The target is a bacterial DUF2914 domain-containing protein, and the sequence used here may represent a single domain of it. The binding site consists mostly of β-strand residues, with a few more from loops, and the binder is a nanobody (VHH).

Target sequence: MRVEEIGEAVEVIALFHSGRLSPLKFRWRENVYRVMRIQGGWTTDEGLTRYHHFAVVAEGPDVYELSYNERGHDWRIEKVSLVG

Starting nanobody: EVQLVESGGGLVQAGGSLRLSCAASGFISSNDVFYWYRQAPGKEREWVAAILSDGGTSYADSVKGRFTISRDNSKNTVYLQMNSLKPEDTAVYYCNVLKFGPRGSLTNYWGQGTQVTVSS

Predicted starting complex, target first:
């Protein structure tokens, strides 16, 4: 298993429902990933900016860390853990 | 800090069964994701099975239907039940945990492995 730091902008389709944010799909390097399971979420703060982080699984056992910038309304992929 | 210790390896005849254990100590959360990997001599380490935070499991094609990963949170232990063993399953088997959260996004920890040898 290999964890890689990425730090790239990604396009995300997400749901805001009842005060909760949930990523549903993301595009990274021209591949589309459907979020099948959310393993966990947490927040970080940088100054006045809050980021929402999600550890998600698409098809298979790989885990992707996505972050949402609450101020800028943009998404990044921060890290990946690849089994293969 | 997390430590993982695998056990239960050994010598078994083809067609036999073996159960591996991975005892985890230190800070372990129900959200942690656990994996089994294996490495045969002269080959790269390959993924075998995963158990996700919600209990979901997945398997490499080569072991589907023969191996079962499970987790006992009360003992902080992950298991790999290996049935219908083949000589090709001979390898050192490693436990791995992926942790994430505010203390450190995606970080993994490895055990030292346990040898499984399947004789024909």
């Amino acid at each position: 298993m290999r964890v890689e730091e990425i730090g790239e902008a990604v396009e995300v389709i997400a749901l805001f429902h009842s005060g909760r944010l949930s990523p549903l799909k993301f595009r990274w390097r021209e591949n589309v990933y459907r979020v099948m399971r959310i393993q966990g979420g947490w927040t970080t703060d940088e100054g006045l900016t809050r980021y929402h982080h999600f550890a998600v699984v698409a098809e298979g056992p790989d885990v992707y860390e996505l972050s949402y910038n609450e101020r800028g309304h943009d998404w990044r992929i921060e890290k990946v853990s690849l089994v293969g | 800090e997390v430590q993982l210790v695998e056990s239960g390896g050994g010598l078994v005849q083809a067609g036999g069964s073996l159960r591996l254990s991975c005892a985890a100590s230190g800070f372990i959360s129900s959200n942690d994701v656990f994996y089994w990997y294996r490495q045969a001599p002269g080959k790269e380490r390959e993924w075998v099975a995963a158990i996700l935070s919600d209990g979901g499991t997945s398997y490499a094609d080569s072991v589907k239907g023969r191996f079962t990963i499970s987790r006992d949170n009360s003992k902080n232990t992950v298991y790999l039940q290996m049935n219908s063993l083949k000589p090709e399953d001979t390898a050192v088997y490693y436990c791995n945990v992926l942790k994430f959260g505010p203390r450190g996004s995606l970080t993994n920890y490895w055990g030292q492995g346990t040898q499984v040898t399947v004789s024909s």

Residues are numbered sequentially along each chain, not by an antibody scheme. Every structure and binding outcome here is computed, and none comes from an experiment.

In the starting model, the nanobody's CDR3 covers the strands: Leu98, Phe100 and Leu106 lie against a largely nonpolar surface that includes target Trp42, Ala55 and Val63, while Ser105 hydrogen-bonds to target Glu65 and Lys79. CDR1 and CDR2 reach target Arg37, Gln39, Val57 and Pro61, and aromatic framework residues meet target Met1, Pro61 and Val83. Each design is made from the best one so far, called the baseline, and its edits are carried forward only if predicted binding improves.

Ser53Asn + Pro102Asn is predicted to diminish binding greatly. In the baseline, Ser53 in CDR2 hydrogen-bonds to target Gln39, and Pro102 in CDR3 rests on target Trp42. The edited nanobody cannot be placed reliably on the target, so there are no new contacts to show which edit is responsible.

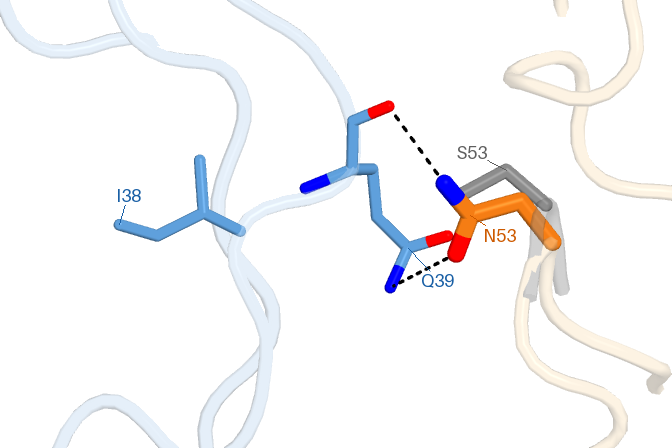
Ser53Asn beside target Ile38 and Gln39, with the old side chain in gray, the new one in orange and target residues in blue. Each close-up shows one of several predicted models, with close polar atoms joined by dashes; the description keeps to bonds found in a majority of the models.

Val33Ile is a better predicted binder and becomes the baseline. This CDR1 residue lies against target Gln39 both before and after the edit. Isoleucine keeps the β-branched shape of valine and adds one carbon, which may fill the space more snugly, although it finds no new partner.

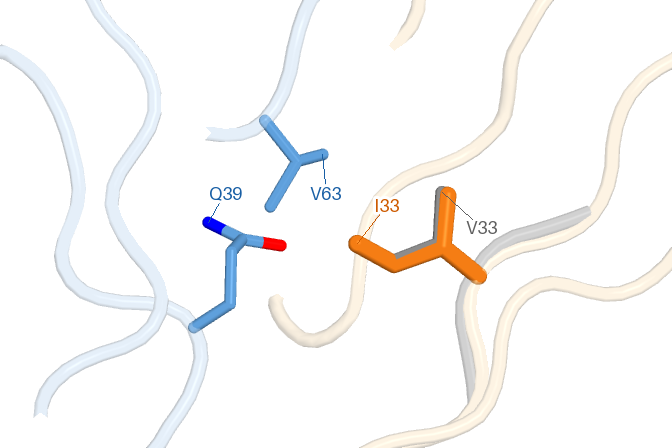
Val33Ile with target Gln39 and Val63.

With Leu98Thr, predicted binding is sharply reduced. Leu98 in CDR3 sits on target Val63 and Ser81, whereas threonine only grazes target Val83, and the nanobody adopts a different pose. The shorter, more polar side chain probably cannot cover the nonpolar patch that leucine reaches.

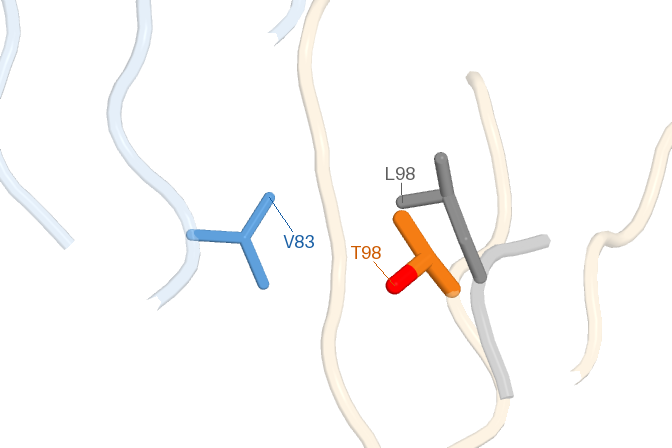
Leu98Thr near target Val83, with the old binder superimposed on the new pose.

Gly56Asp + Ser105Lys is expected to be a much weaker binder. Asp56 in CDR2 gains a salt bridge to target Arg37, but Lys105 has no stable partner, where serine hydrogen-bonds to target Glu65 and touches Lys79. Binder Leu52 and Ser53 also lose their contacts with target Val57 and Gln39, respectively. Lysine may be too long for the serine's position, though the effects of the two edits cannot be separated.

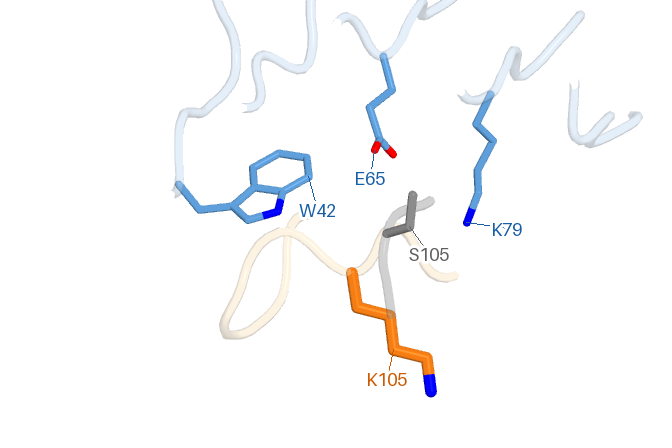
Ser105Lys with target Trp42, Glu65 and Lys79.

Pro102Ala + Leu106Arg is predicted to be very harmful. Ala102 gives up the proline's contact with target Trp42. Arg106 forms a salt bridge with target Glu65 and a hydrogen bond with Ser81, in place of leucine's broad packing across target Val3, Val63, Glu65, Lys79 and Val80. The new polar contacts apparently do not make up for the packing lost at the two positions.

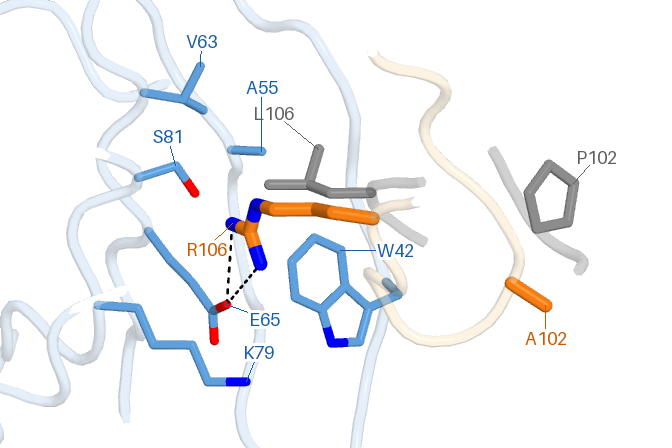
Pro102Ala + Leu106Arg near target Trp42, Val63, Glu65 and Ser81, with the old binder superimposed on the new pose.

Ala50Tyr + Ser53Leu + Leu106Arg is a poorer predicted binder. Tyr50 in CDR2 reaches target Gly60 and hydrogen-bonds to the backbone of target Ala58, while Leu53 loses the serine's bonds to target Gln39. Arg106 again pairs with target Glu65. The pose shifts and binder Leu98 leaves target Val63, which suggests that disturbed nonpolar packing contributes to the loss.

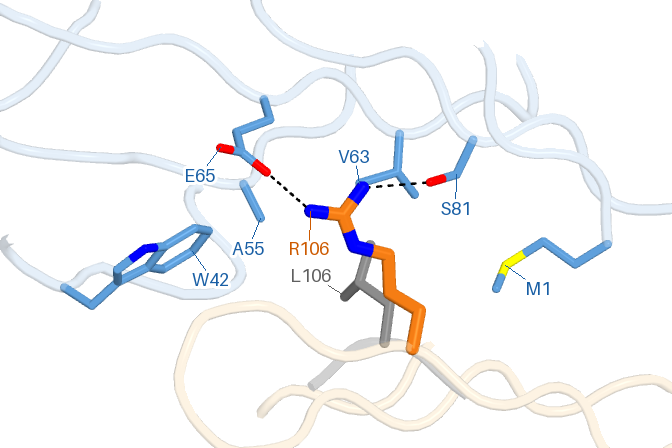
Leu106Arg near target Met1, Val63, Glu65 and Ser81, with the old binder superimposed on the new pose.

Asp54Pro + Ser58Met is predicted to boost binding, and both CDR2 edits enter the baseline. Ser58 only brushes target Pro61, whereas the longer methionine lies against both Gly60 and Pro61 in that loop. Pro54 has no consistent contact in this model, so the aspartate's salt bridge to target Arg37 appears dispensable. Better coverage of the loop is a plausible source of the gain, but proline could also help by stiffening CDR2.

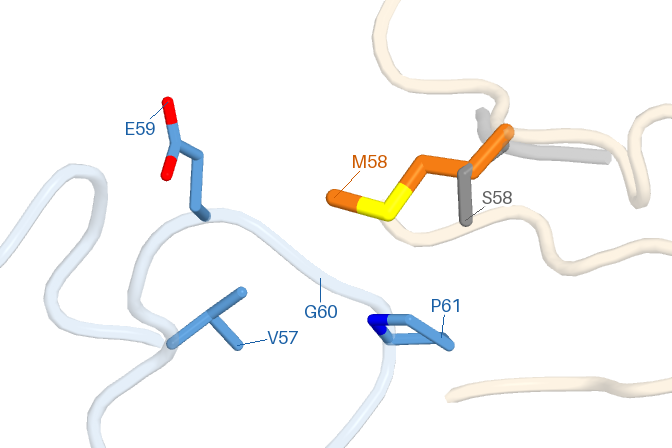
Ser58Met with target Val57, Glu59, Gly60 and Pro61.

Ser105Arg is predicted to diminish binding severely. Arginine loses the serine's hydrogen bond to target Glu65 and its contact with Lys79, and forms nothing lasting in their place. Binder Phe100 and Pro102 also come away from target Trp42. Although the nearby glutamate might seem to invite a positive charge, the large side chain appears to unseat this part of CDR3.

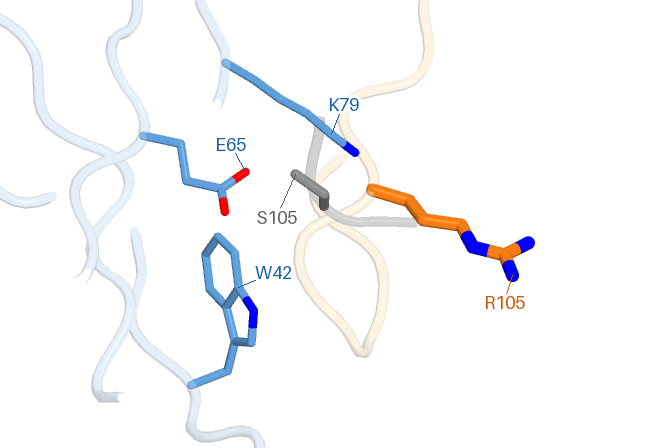
Ser105Arg with target Trp42, Glu65 and Lys79.

Ser105Met is a far poorer predicted binder. Methionine makes only glancing contact with target Lys79 and cannot replace the hydroxyl's bond to target Glu65, and the same CDR3 contacts with target Trp42 disappear. Because an uncharged side chain fares much like arginine, bulk or the missing hydroxyl is a likelier cause than charge alone.

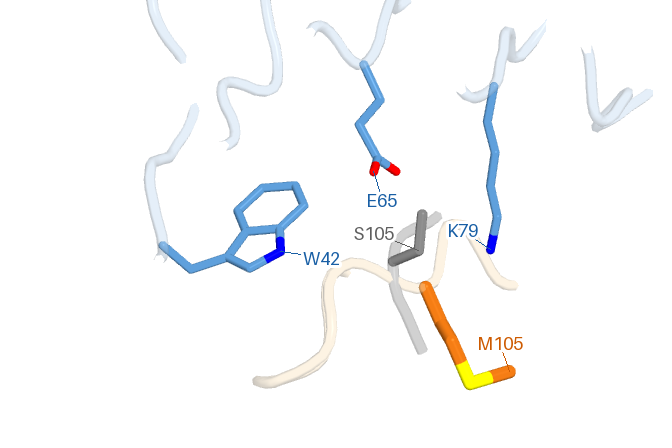
Ser105Met with target Trp42, Glu65 and Lys79.

For Pro102Gly + Ser105Ala, predicted binding is reduced. Ala105 fits against target Trp42 but lacks the hydrogen bond to target Glu65, and Gly102 loses the proline's packing on that tryptophan. The penalty is milder than with the long side chains at position 105, consistent with limited room there. Glycine may add a cost of its own by loosening the loop.

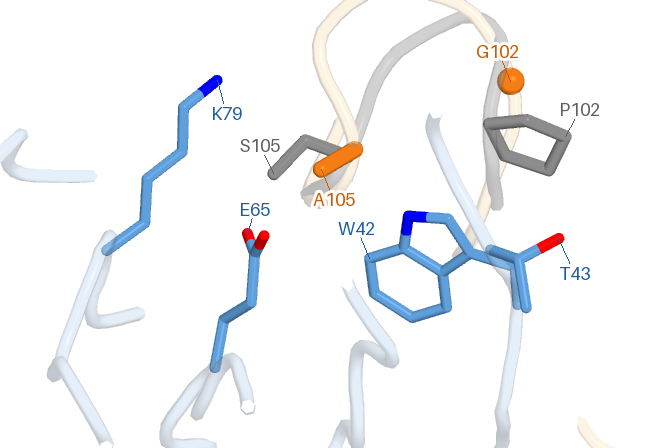
Pro102Gly + Ser105Ala with target Trp42, Thr43, Glu65 and Lys79.

Tyr35Arg + Gly104Leu is expected to be a far weaker binder. Tyr35 in CDR1 normally hydrogen-bonds to the backbone of target Pro61 and lays its ring against target Val83, while Gly104 in CDR3 just reaches target Lys79. No dependable pose emerges for this design. Arginine may be a poor substitute for the ring, or leucine may distort a turn that needs glycine.

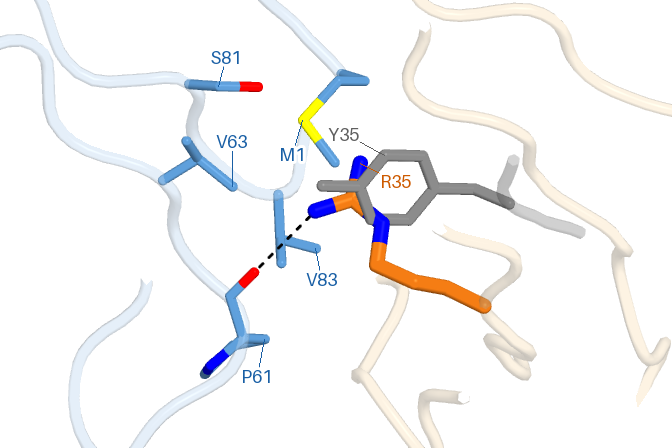
Tyr35Arg with target Met1, Pro61, Val63, Ser81 and Val83.

Asn108Glu leaves predicted binding essentially unchanged and is not carried forward. Glutamate keeps this CDR3 position's contact with target Met1, extends to target Arg2 and Val3, and forms a salt bridge with Arg2 and a hydrogen bond to its backbone. The added contacts bring no evident gain, perhaps because pairing charges near the chain terminus barely repays the cost of removing their water.

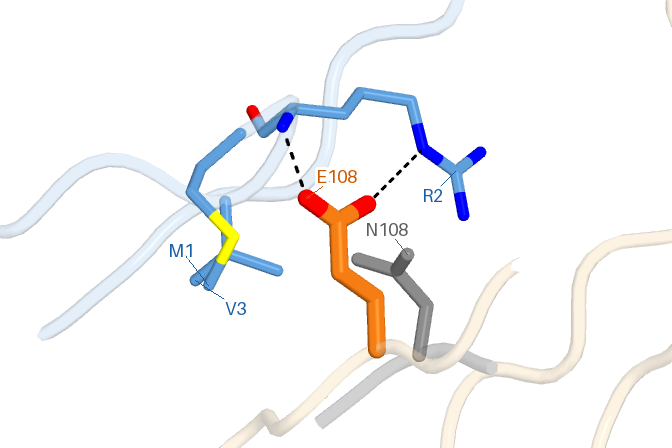
Asn108Glu with target Met1, Arg2 and Val3.

Leu98Asp is predicted to be highly harmful. It puts a short, charged side chain where leucine covers target Val63 and Ser81, and the nanobody's placement becomes uncertain. Together with the threonine result, this suggests that position 98 needs a nonpolar side chain with enough reach.

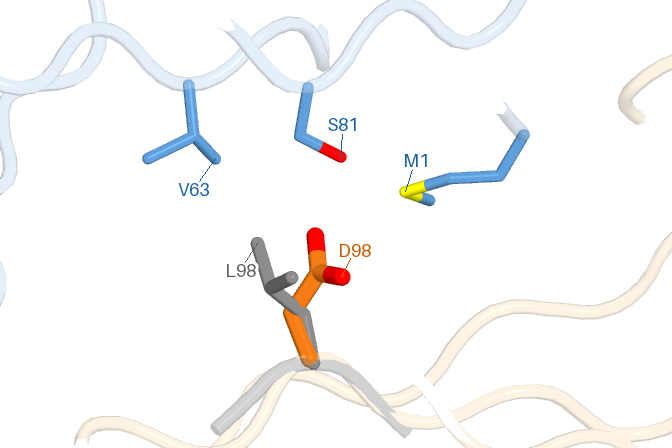
Leu98Asp near target Met1, Val63 and Ser81, with the variant superimposed on the earlier pose.

Ser53Tyr + Gly101Arg + Leu106Phe is predicted to be harmless but no improvement, so the baseline stands. Tyr53 leans on target Arg37, and Arg101, like the glycine, hardly meets target Trp42. Phe106 spreads over target Ala55, Val63, Lys79, Val80 and Ser81, while binder Phe100 and Pro102 lose their hold on the tryptophan. Gains and losses may cancel, but position 106 seems to accept another large nonpolar residue in this combination.

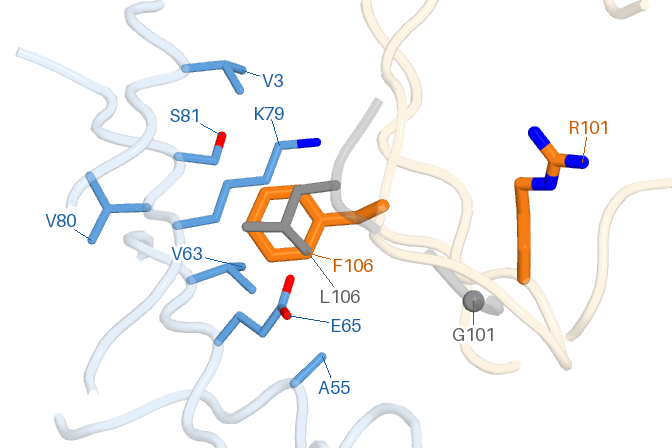
Gly101Arg + Leu106Phe with target residues including Ala55, Val63, Lys79, Val80 and Ser81.

With Asn31Ser + Phe100Leu + Asn108His, predicted binding is improved, and all three edits join the baseline. Ser31 in CDR1 preserves a backbone hydrogen bond to target Gln39. Leu100 stays on target Gln39 and Ala55 but no longer reaches Gly40 or Trp42, and His108 keeps target Met1 while adding a hydrogen bond to target Ser81, which binder Leu98 no longer touches. That bond could explain the gain, though no design tests any of these edits alone.

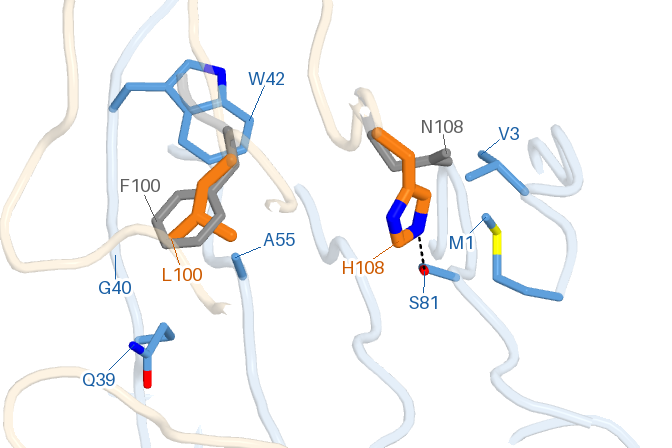
Phe100Leu + Asn108His with target residues including Met1, Gln39, Trp42, Ala55 and Ser81.

Tyr35Phe + Leu100Glu is a much poorer predicted binder. Phenylalanine lacks the hydroxyl that bonds to the backbone of target Pro61, and glutamate brings a charge to the spot where leucine meets target Gln39 and Ala55. Either change could be costly, and the modelled complex is too uncertain to distinguish them.

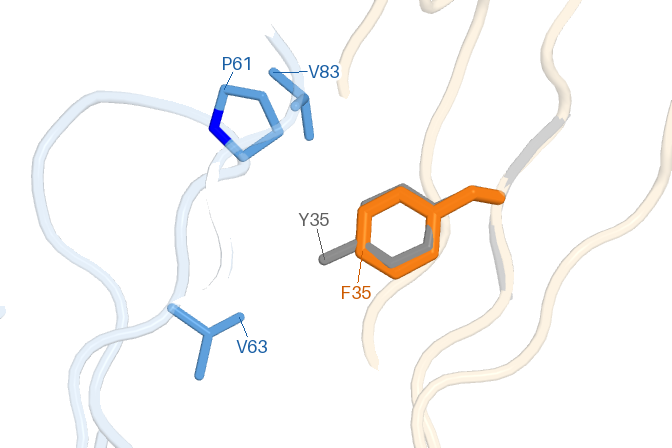
Tyr35Phe near target Pro61, Val63 and Val83, with the variant superimposed on the earlier pose.

Ser53Ala + Gly55Lys is predicted to diminish binding. The backbone hydrogen bond from binder position 53 moves from target Gln39 to Arg37. Lys55 only skims that arginine, replacing a glycine with no regular contact. The lost bond to Gln39, repulsion between like charges or strain in the CDR2 turn could each contribute.

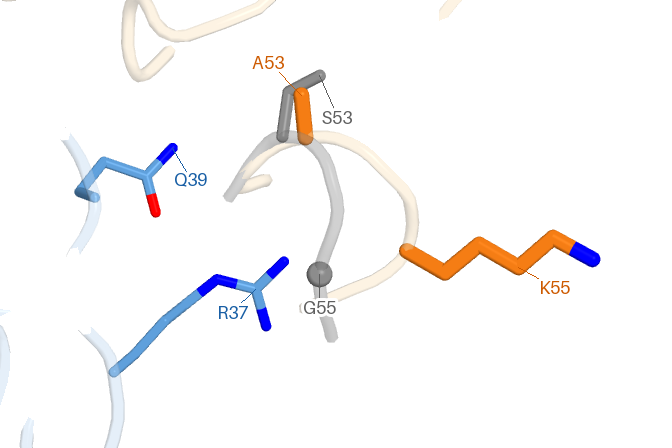
Ser53Ala + Gly55Lys with target Arg37 and Gln39.

Under Tyr35Asn + Ser53Asn, predicted binding is greatly reduced. Asn35 scarcely reaches target Pro61, losing both the tyrosine's hydrogen bond and its contact with target Val83. The backbone of Asn53 bonds to target Arg37 instead of Gln39, and binder Trp47 and Leu52 lose some packing. Asparagine is probably too short to stand in for tyrosine, although the edit at position 53 may share the blame.

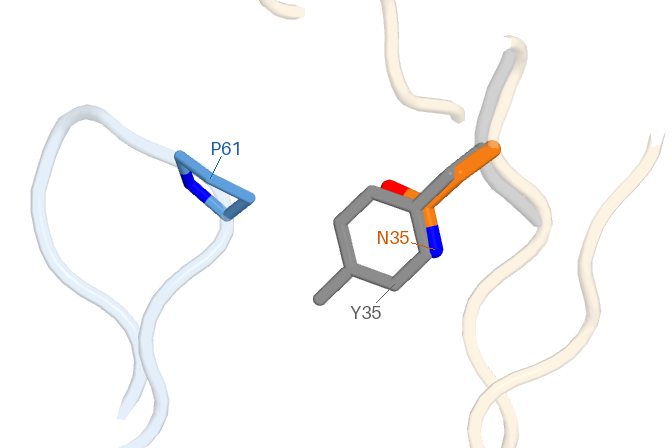
Tyr35Asn near target Pro61, with the old binder superimposed on the new pose.

Asp32Gln + Pro54Trp + Leu98Pro is expected to be a much weaker binder. In the baseline, Asp32 in CDR1 has no persistent partner, the backbone of Pro54 hydrogen-bonds to target Arg37, and Leu98 covers target Val63. The design yields no trustworthy pose. Given the other results at position 98, losing that leucine is a likely cause, but the other two edits cannot be excluded.

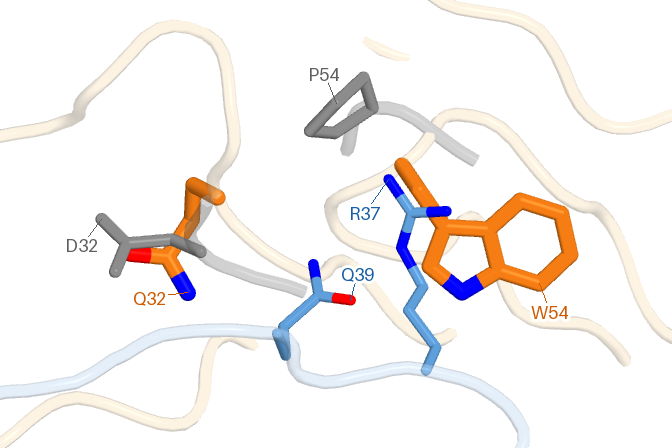
Asp32Gln + Pro54Trp near target Arg37 and Gln39, with the variant superimposed on the earlier pose.

The best design overall carries Asn31Ser + Val33Ile + Asp54Pro + Ser58Met + Phe100Leu + Asn108His. It is a far better predicted binder than the starting nanobody, and its interface is modelled with confidence.

Final nanobody: EVQLVESGGGLVQAGGSLRLSCAASGFISSSDIFYWYRQAPGKEREWVAAILSPGGTMYADSVKGRFTISRDNSKNTVYLQMNSLKPEDTAVYYCNVLKLGPRGSLTHYWGQGTQVTVSS

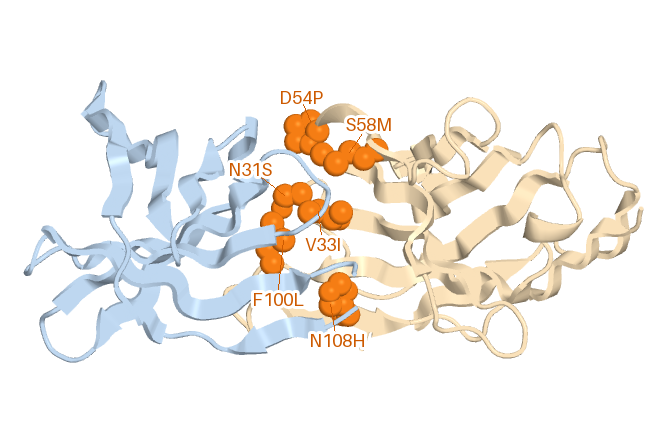
The whole final complex, with the target in pale blue, the binder in pale orange and the side chains that differ from the start as orange spheres.

The predictions favor a binder that covers the target's strands with nonpolar CDR3 side chains and adds a few well-placed hydrogen bonds. Single edits give the clearest support for leucine at binder position 98, over target Val63, for a small serine at 105, beside target Glu65 and Lys79, and for isoleucine over valine at 33, against target Gln39.

Evidence from combined edits is less direct. It favors tyrosine at binder position 35, bridging the target's Pro61 backbone and Val83, and leucine or phenylalanine at 100 and 106. It also favors Met58 on the target's Gly60–Pro61 loop, together with Pro54, and His108 beside target Met1 and Ser81, together with Ser31 and Leu100. Binder Leu52 and Ser53 complete the surface around target Gln39, while framework Tyr37, Trp47 and Trp110, which are never edited, cover target Met1, Pro61 and Val83.

The predictions disfavor short polar or charged residues at binder position 98 and long side chains at 105. With less certainty, they also disfavor arginine at 106, glutamate at 100 and replacement of Tyr35 or Pro102. No design that adds a salt bridge improves predicted binding, whereas one that removes a salt bridge does, so close fit and nonpolar coverage appear to matter more on this surface than extra charge pairs.